# A nanobody against endoribonuclease YbeY

The surface this nanobody covers on YbeY, an endoribonuclease from the Patescibacteria group, spans several β-strands and the helices and loops beside them. It presents a mixture of aromatic, aliphatic and charged side chains.

Target sequence: MITVLVRTESHFPVGRNKIQKAVVDALSDTVKRDTEVSVSIVGDRQMKQLNKQYRDKDYATDVLSFGLNDPTHDGTPFVESPDGVLRLGDIVVSYPQAVEEAAAENKMVDDQIVFLVLHGLNHLLGIHHPE

Starting nanobody: QVQLQESGGGLVQAGGSLRLSCTTSGRTSRISSISWFRQAPGEEREFVGAISLFTGVTYYADSVKGRFTISRDNAKNTFYLQMNSLKTEDTAVYYCAAVVQFPGDDYGSTTYWGQGTQVTVSS

Computed backbone of the complex, before any changes:
């Protein structure tokens, strides 16, 4: 069973079901166990604060992700849980950045949000992508 | 360079309650999550619950959901595990752990562990 917790600041119109479906589909091909992940859609003020605090960058970025068990740190594997649930952590996406990027590429905002969410998901899973 | 110290463990009767504390010190500004784990003798360390410091979202293992609650002291770098309706199966050494993010774009992190506190639940 895959659980995707989607949270948004109340004024952002996001396609929650679209995000959930995209994440469920991506995880179904990648993991063979019950999995939990959270997705938060935020504004640039909160994103800038997070990026400054955790990455020492004083600007809003488009996506951040932070794992409960980060598999990319020094090669340490996930700690196995007796309940069999893989708890990946959090993906945080800036809605204003997604809007700006979608406009620049003539994409729907929800498609750009899904793209950023899946990018963050790959980081939580430790999947390398060609640069 | 984060230190964690658990406290509040002890002996308690089944059905009782106990509150554990995890006090963090050092370079705590990049802590992204606080987790609780437990380990009974001869068993692997198992996940109990976690709190994300980004979002405030809490996570719990099914075995403790509805009985255990994670909270944070707003004025201090102290995190609590409130354990209610305790069962003998909850007997273990309880550890807190912090995931600390490296600065920069590489998403690197490391995990720091406390020394543990013993919880013993008697019938």
């Amino acid at each position: 069973m895959i659980t995707v917790l989607v949270r948004t600041e109340s004024h952002f119109p996001v396609g929650r079901n679209k995000i959930q479906k995209a994440v469920v589909d991506a995880l179904s091909d990648t993991v063979k166990r019950d999995t939990e992940v959270s997705v938060s859609i935020v504004g640039d003020r909160q994103m800038k604060q997070l990026n400054k605090q955790y990455r020492d960058k004083d600007y809003a970025t488009d996506v951040l992700s932070f794992g409960l068990n980060d598999p990319t740190h020094d090669g340490t594997p996930f700690v196995e849980s007796p309940d069999g649930v893989l708890r990946l952590g959090d993906i945080v996406v800036s809605y204003p950045q997604a809007v700006e990027e979608a406009a620049a590429e003539n994409k729907m905002v929800d498609d750009q949000i899904v793209f950023l969410v899946l990018h963050g998901l790959n980081h939580l899973l430790g999947i390398h992508h060609p640069e | 360079q984060v230190q964690l110290q658990e406290s509040g463990g002890g002996l308690v009767q089944a059905g009782g309650s106990l509150r554990l504390s995890c006090t963090t010190s050092g370079r705590t500004s990049r802590i992204s999550s606080i987790s609780w784990f437990r380990q009974a003798p001869g068993e692997e360390r198992e996940f109990v619950g976690a709190i994300s410091l980004f979002t405030g979202v809490t996570y719990y293992a099914d075995s403790v959901k509805g009985r255990f609650t994670i909270s944070r002291d707003n004025a201090k770098n102290t995190f609590y595990l409130q354990m209610n309706s305790l069962k003998t199966e909850d007997t273990a050494v309880y550890y807190c752990a912090a995931v600390v993010q490296f600065p920069g774009d590489d998403y690197g992190s490391t995990t720091y562990w406390g020394q543990g506190t013993q919880v013993t639940v008697s019938s």

Every structure and every effect on binding described here comes from computation, not experiment. Residues are numbered sequentially along each chain, not by an antibody scheme, and belong to the binder unless marked as the target's. Each mutant is built on and compared with the reference, the best design up to that point.

## The CDR loops across the helices and strands

How do F54Y and Y107H together change binding to the target?

They are predicted to erode it severely, so the starting design remains the reference. There, F54 in CDR2 rests against target L50, Y54, F66 and D90. Y107 in CDR3 lies against target R55 and H123 and hydrogen-bonds to the backbone of target V63. The mutant cannot be placed reliably on the target. A new hydroxyl in a largely hydrophobic site could be responsible, as could a shorter ring at 107, and the pair does not separate the two.

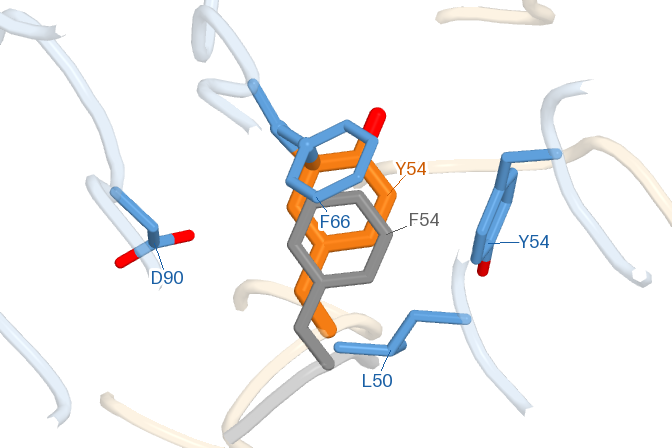
F54Y, with the old side chain in grey, the new one in orange, and target L50, Y54, F66 and D90 in blue. Throughout, dashed lines are the polar contacts of just the one model drawn; the text goes by what most predictions agree on, which may be fewer bonds.

Does R30M favour binding or disfavour it?

The prediction disfavours it, and R30 stays. This CDR1 arginine only grazes target Q53, Y54 and D56, yet with methionine the model finds no dependable binding position. Such light contacts explain little, although a positive charge may be useful near the acidic target D56.

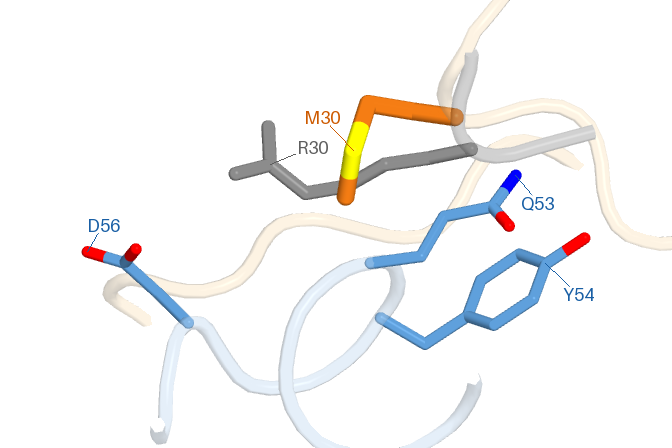
R30M beside target Q53, Y54 and D56.

How does the T55S mutant bind compared with the reference?

It is predicted to bind more tightly and becomes the new reference. T55 in CDR2 presses against target D90, whereas S55 hydrogen-bonds through its backbone to target R7. Its neighbour F54 trades contact with target Y54 for target S40, and hydrogen bonds from Y59 to target D90 and from S109 to target D70 disappear. Removing threonine's methyl group may let the loop settle more comfortably against the strands.

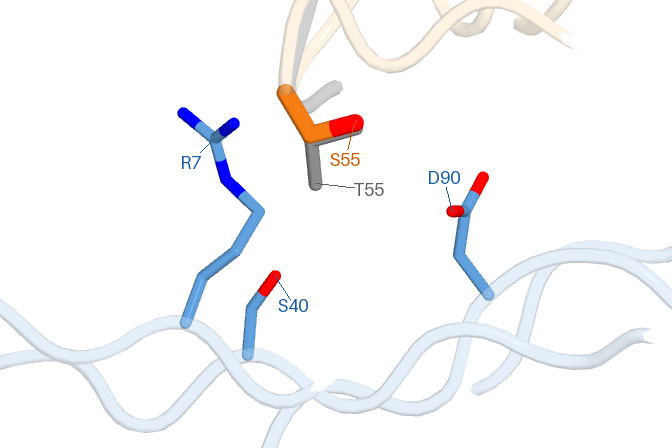
T55S with target R7, S40 and D90.

Would I31N be expected to raise or lower binding?

Lower it, most likely, so I31 is kept. Either residue at this CDR1 position makes a backbone hydrogen bond to target Y54. The losses lie elsewhere: S55 and G104 give up backbone hydrogen bonds to target R7 and R55, respectively, and Y59 leaves target E36. Isoleucine may therefore support the loop's shape in a way that polar asparagine cannot.

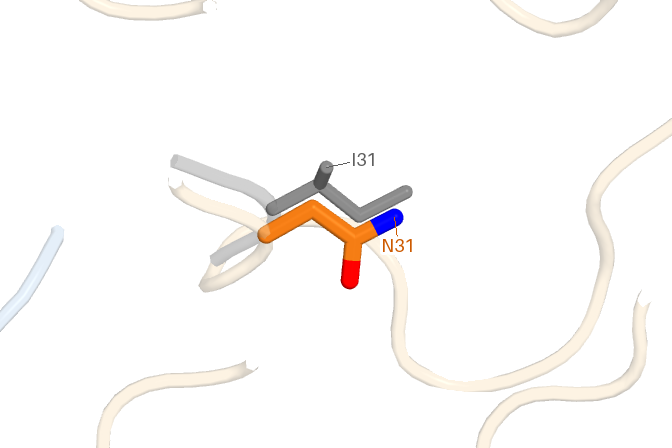
I31N, with no target residue near enough to be drawn.

Would Y59N with T111H hurt how this binder sticks to the target?

Yes, the pair is predicted to hurt badly, and it is set aside. Y59 in CDR2 spreads over target E36, L68 and R87, while T111 in CDR3 merely brushes target N69 and D70. The mutant yields no trustworthy complex. Loss of the broad aromatic ring is a plausible cause, but the bulkier histidine may contribute.

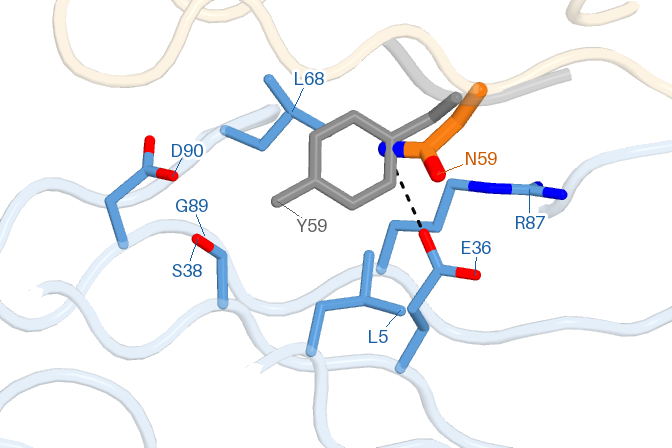
Y59N among target L5, E36, S38, L68, R87, G89 and D90.

What does S55A do to binding?

It leaves computed binding about as it is, and the reference keeps S55. Alanine sits just within reach of target R7 and S40, and the backbone hydrogen bond to target R7 is gone. Since that costs little, serine's advantage over threonine probably comes from being small and unbranched more than from hydrogen bonding.

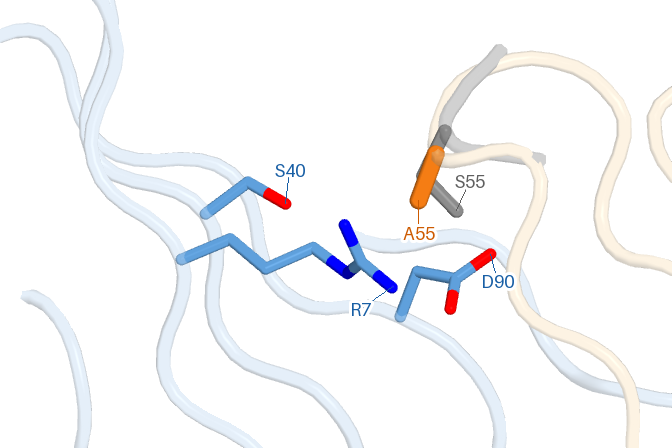
S55A near target R7, S40 and D90.

## The surface around target G67 and L68

Do F102R and S109Q together favour binding or disfavour it?

They favour it in the model, and both CDR3 substitutions enter the reference. F102 only skims target Y54 and R55, whereas R102 makes a backbone hydrogen bond to target R55, which Q101 now also leans on. S109 has just a marginal contact with target P71. The longer Q109 fits against target G67 and I127 and hydrogen-bonds to that glycine's backbone, a natural partner for an amide. This mutant alone cannot divide the credit.

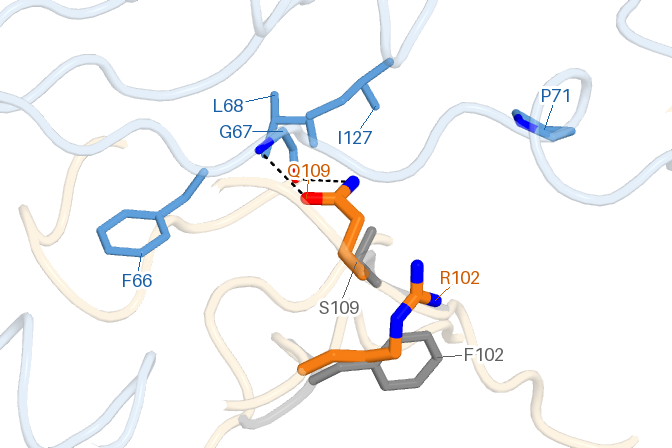
S109Q and F102R, with target F66, G67, L68, P71 and I127.

How does the Q109T mutant bind compared with the reference?

It is predicted to bind more weakly, so Q109 stays. Threonine loses the contacts with target G67 and I127 and only brushes target D70, and the backbone bond from R102 to target R55 also goes. This single substitution shows that glutamine matters in the model, probably because it is long enough to reach the target's backbone.

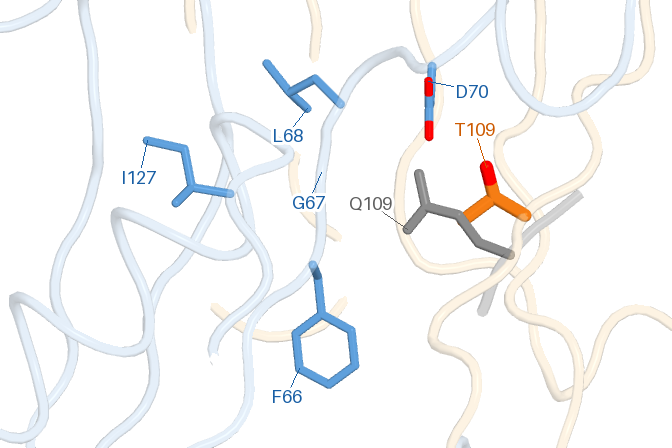
Q109T with target F66, G67, L68, D70 and I127.

Relative to the reference, would S35L with A50V raise or lower binding?

The expectation is much lower binding, and neither is kept. In CDR1, position 35 exchanges a faint contact with target N69 for one with target V79. In CDR2, V50 presses on target L68, which alanine hardly reaches. Framework F47 gains contacts with target V79, E80 and S81, but F54, V57 and Q101 stop packing against target Q46, L5 and R55, respectively. The added bulk may tilt the binder toward its framework at the expense of its loops.

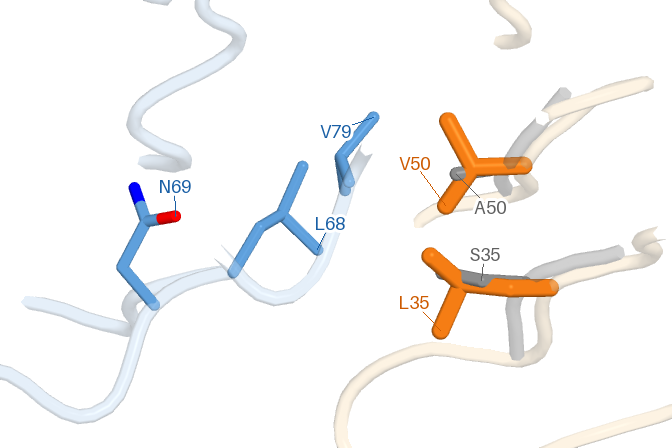
A50V and S35L, with target L68, N69 and V79.

## CDR1 and CDR3 along the helices

Would S29Y hurt the binder's hold on the target?

Yes, it is predicted to hurt a great deal, and S29 is retained. The backbone of this CDR1 serine hydrogen-bonds to target Q53, while tyrosine instead lies against target R55 and D56. R30 loses its packing against target Y54, F47 leaves target R87, and F54 shifts from target Q46 to target D90. The large ring seems to find room only by displacing the binder.

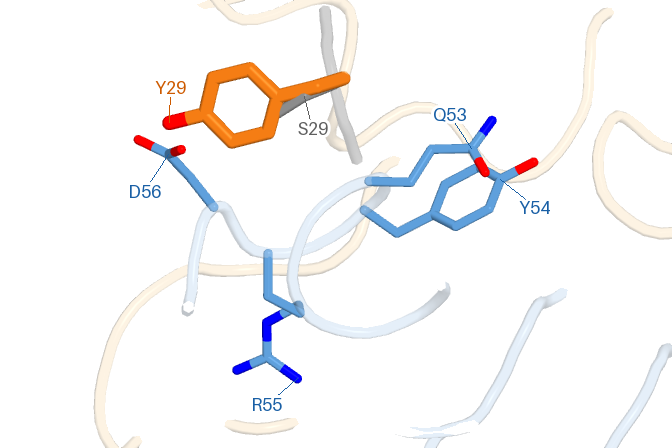
S29Y, with the old binder overlaid on the new pose, beside target Q53, Y54, R55 and D56.

How do S29T and Q109N together change binding?

They sharply erode predicted binding, and both are dropped. T29 preserves the backbone hydrogen bond to target Q53. N109, one methylene shorter than glutamine, rests on target D70 instead of target G67 and I127. F54 gains target D90, but V57, Y59 and Q101 lose packing against target L5, E36 and R55, respectively. As with Q109T, insufficient reach is a likely factor, though a cost from S29T cannot be excluded.

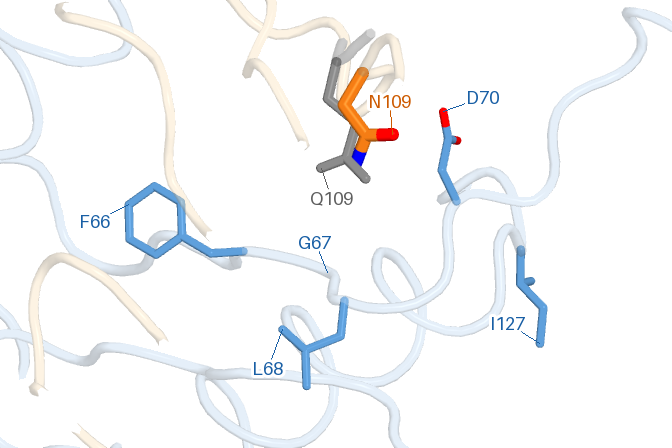
Q109N with target F66, G67, L68, D70 and I127.

Does R102Y favour binding or disfavour it?

It disfavours binding in the calculation, so R102 stays. Tyrosine lacks the backbone hydrogen bond to target R55 and only skims target Y54 and R55, much as phenylalanine does. R30 and Q101 also lose packing against those two residues, and F54 moves from target Q46 to target D90. Because the lost bond involves the main chain, arginine may help indirectly, through the shape of CDR3.

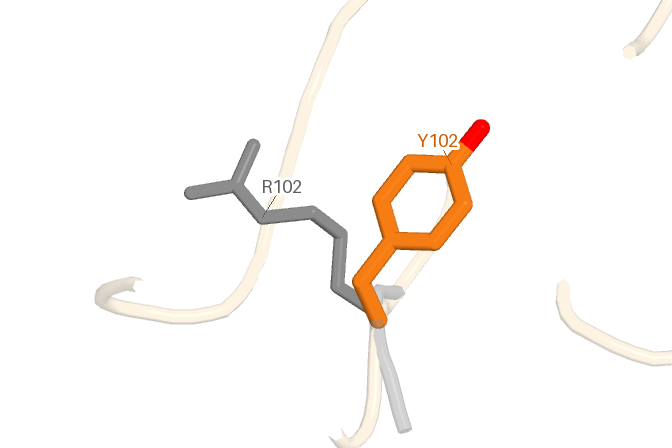
R102Y, with no target residue close enough to appear.

How does the mutant carrying A50M and Y107Q compare with the reference?

It is modelled as binding far more weakly and is not carried forward. M50 reaches target L68 more fully than alanine, but Y59 loses that contact and meets target L5, which V57 leaves. Q107 hydrogen-bonds to target S65, giving up tyrosine's packing against target H123 and I127. Crowding at 50 and loss of the ring at 107 both fit the earlier pairs, but neither is tested alone.

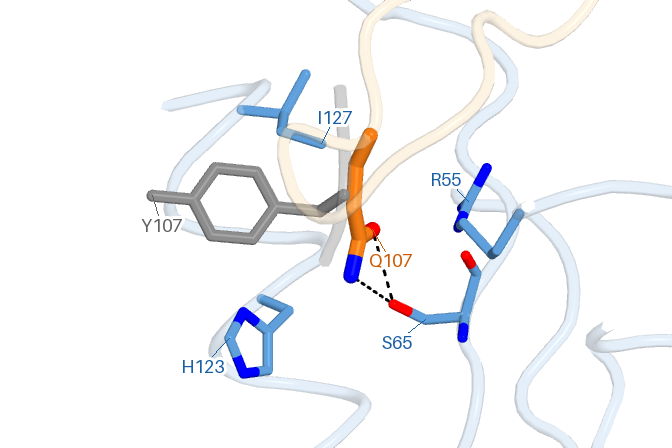
Y107Q with target R55, S65, H123 and I127.

Would S32N be expected to raise or lower binding?

Lower it, and by a large predicted margin, so S32 remains. This CDR1 serine tucks against the rings of target Y54 and F66. With asparagine, no convincing bound arrangement emerges, which suggests that the space is too tight for a larger polar side chain.

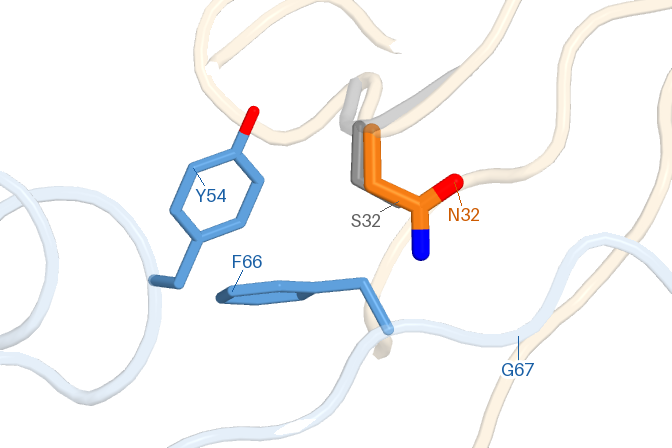
S32N beside target Y54, F66 and G67.

## CDR2 near target F66 and D90

Would F54A hurt how this binder sticks to the target?

No, it is predicted to help, and A54 joins the reference. Phenylalanine contacts target S40, Q46, L50 and V92, while alanine sits against target F66. V57 now meets target S38, and Y59 hydrogen-bonds to target S38 and D90. In exchange, R30 loses packing against target Y54, and both Q101's packing and R102's backbone bond with target R55 disappear. Removing the ring apparently lets CDR2 lie closer to the strands, so even a well-packed side chain can be an obstacle.

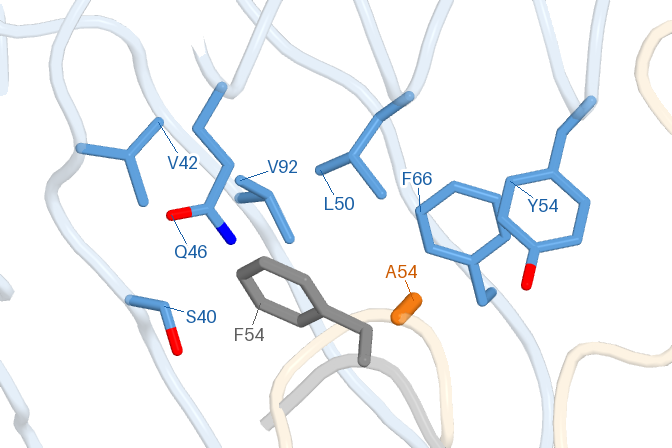
F54A among target S40, V42, Q46, L50, Y54, F66 and V92.

How does S52I change binding?

It leaves predicted binding essentially unchanged, and S52 is kept. Serine hydrogen-bonds to target D90, whereas isoleucine lies against target L68 and D90. A54 gains contacts with target Q46 and L50, and Y59 bonds to the backbone of target S38. However, Y59 loses its bond to target D90, and Q101 loses contacts with target R55 and F66. The gains and losses appear to cancel.

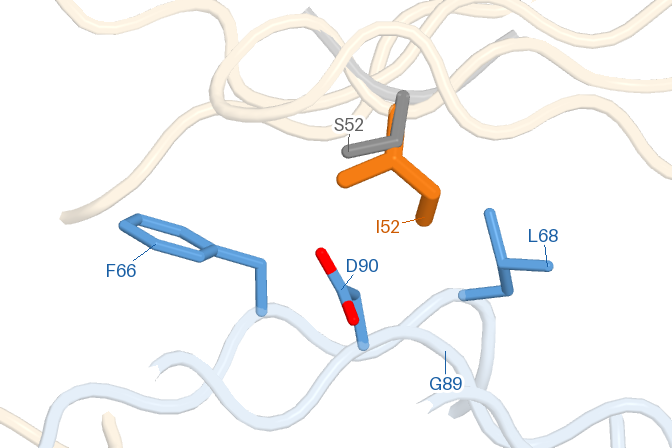
S52I with target F66, L68, G89 and D90.

## The whole interface

The best design overall carries F54A, T55S, F102R and S109Q. It is predicted to bind far better than the starting nanobody, and its interface is modelled with confidence.

Final sequence: QVQLQESGGGLVQAGGSLRLSCTTSGRTSRISSISWFRQAPGEEREFVGAISLASGVTYYADSVKGRFTISRDNAKNTFYLQMNSLKTEDTAVYYCAAVVQRPGDDYGQTTYWGQGTQVTVSS

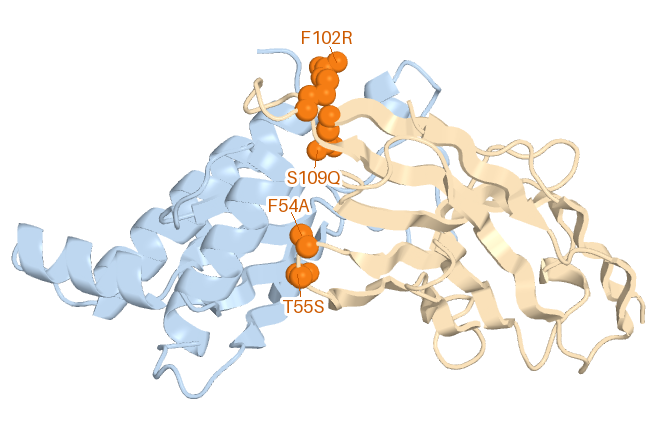
The final complex, with the target in pale blue, the binder in pale orange, and the side chains that differ from the start as orange spheres.

In CDR2, the predictions favour small residues: alanine at 54, and serine or alanine at 55. These seem to let V57 and Y59 cover target L5, R7, S38 and L68, while S52, S55 and Y59 hydrogen-bond to target D90. Position 52 accepts either serine or isoleucine.

In CDR3, they favour glutamine at 109, long enough to reach target G67 and I127, and arginine over tyrosine at 102, although R102 has no clear contact in the final complex. Q101 engages target Y54, R55 and F66, and Y107 covers target H123 and I127. In CDR1, they favour serine at 29 and 32 and isoleucine at 31, along target Q53 and Y54, and arginine at 30, which forms a salt bridge with target D56 in the final model.

The predictions argue against a bulky ring at 29, a larger residue at 32 and a shorter one at 109. Enlarging 35 or 50 and replacing the tyrosines at 59 or 107 also look unfavourable, although that evidence comes only from paired substitutions.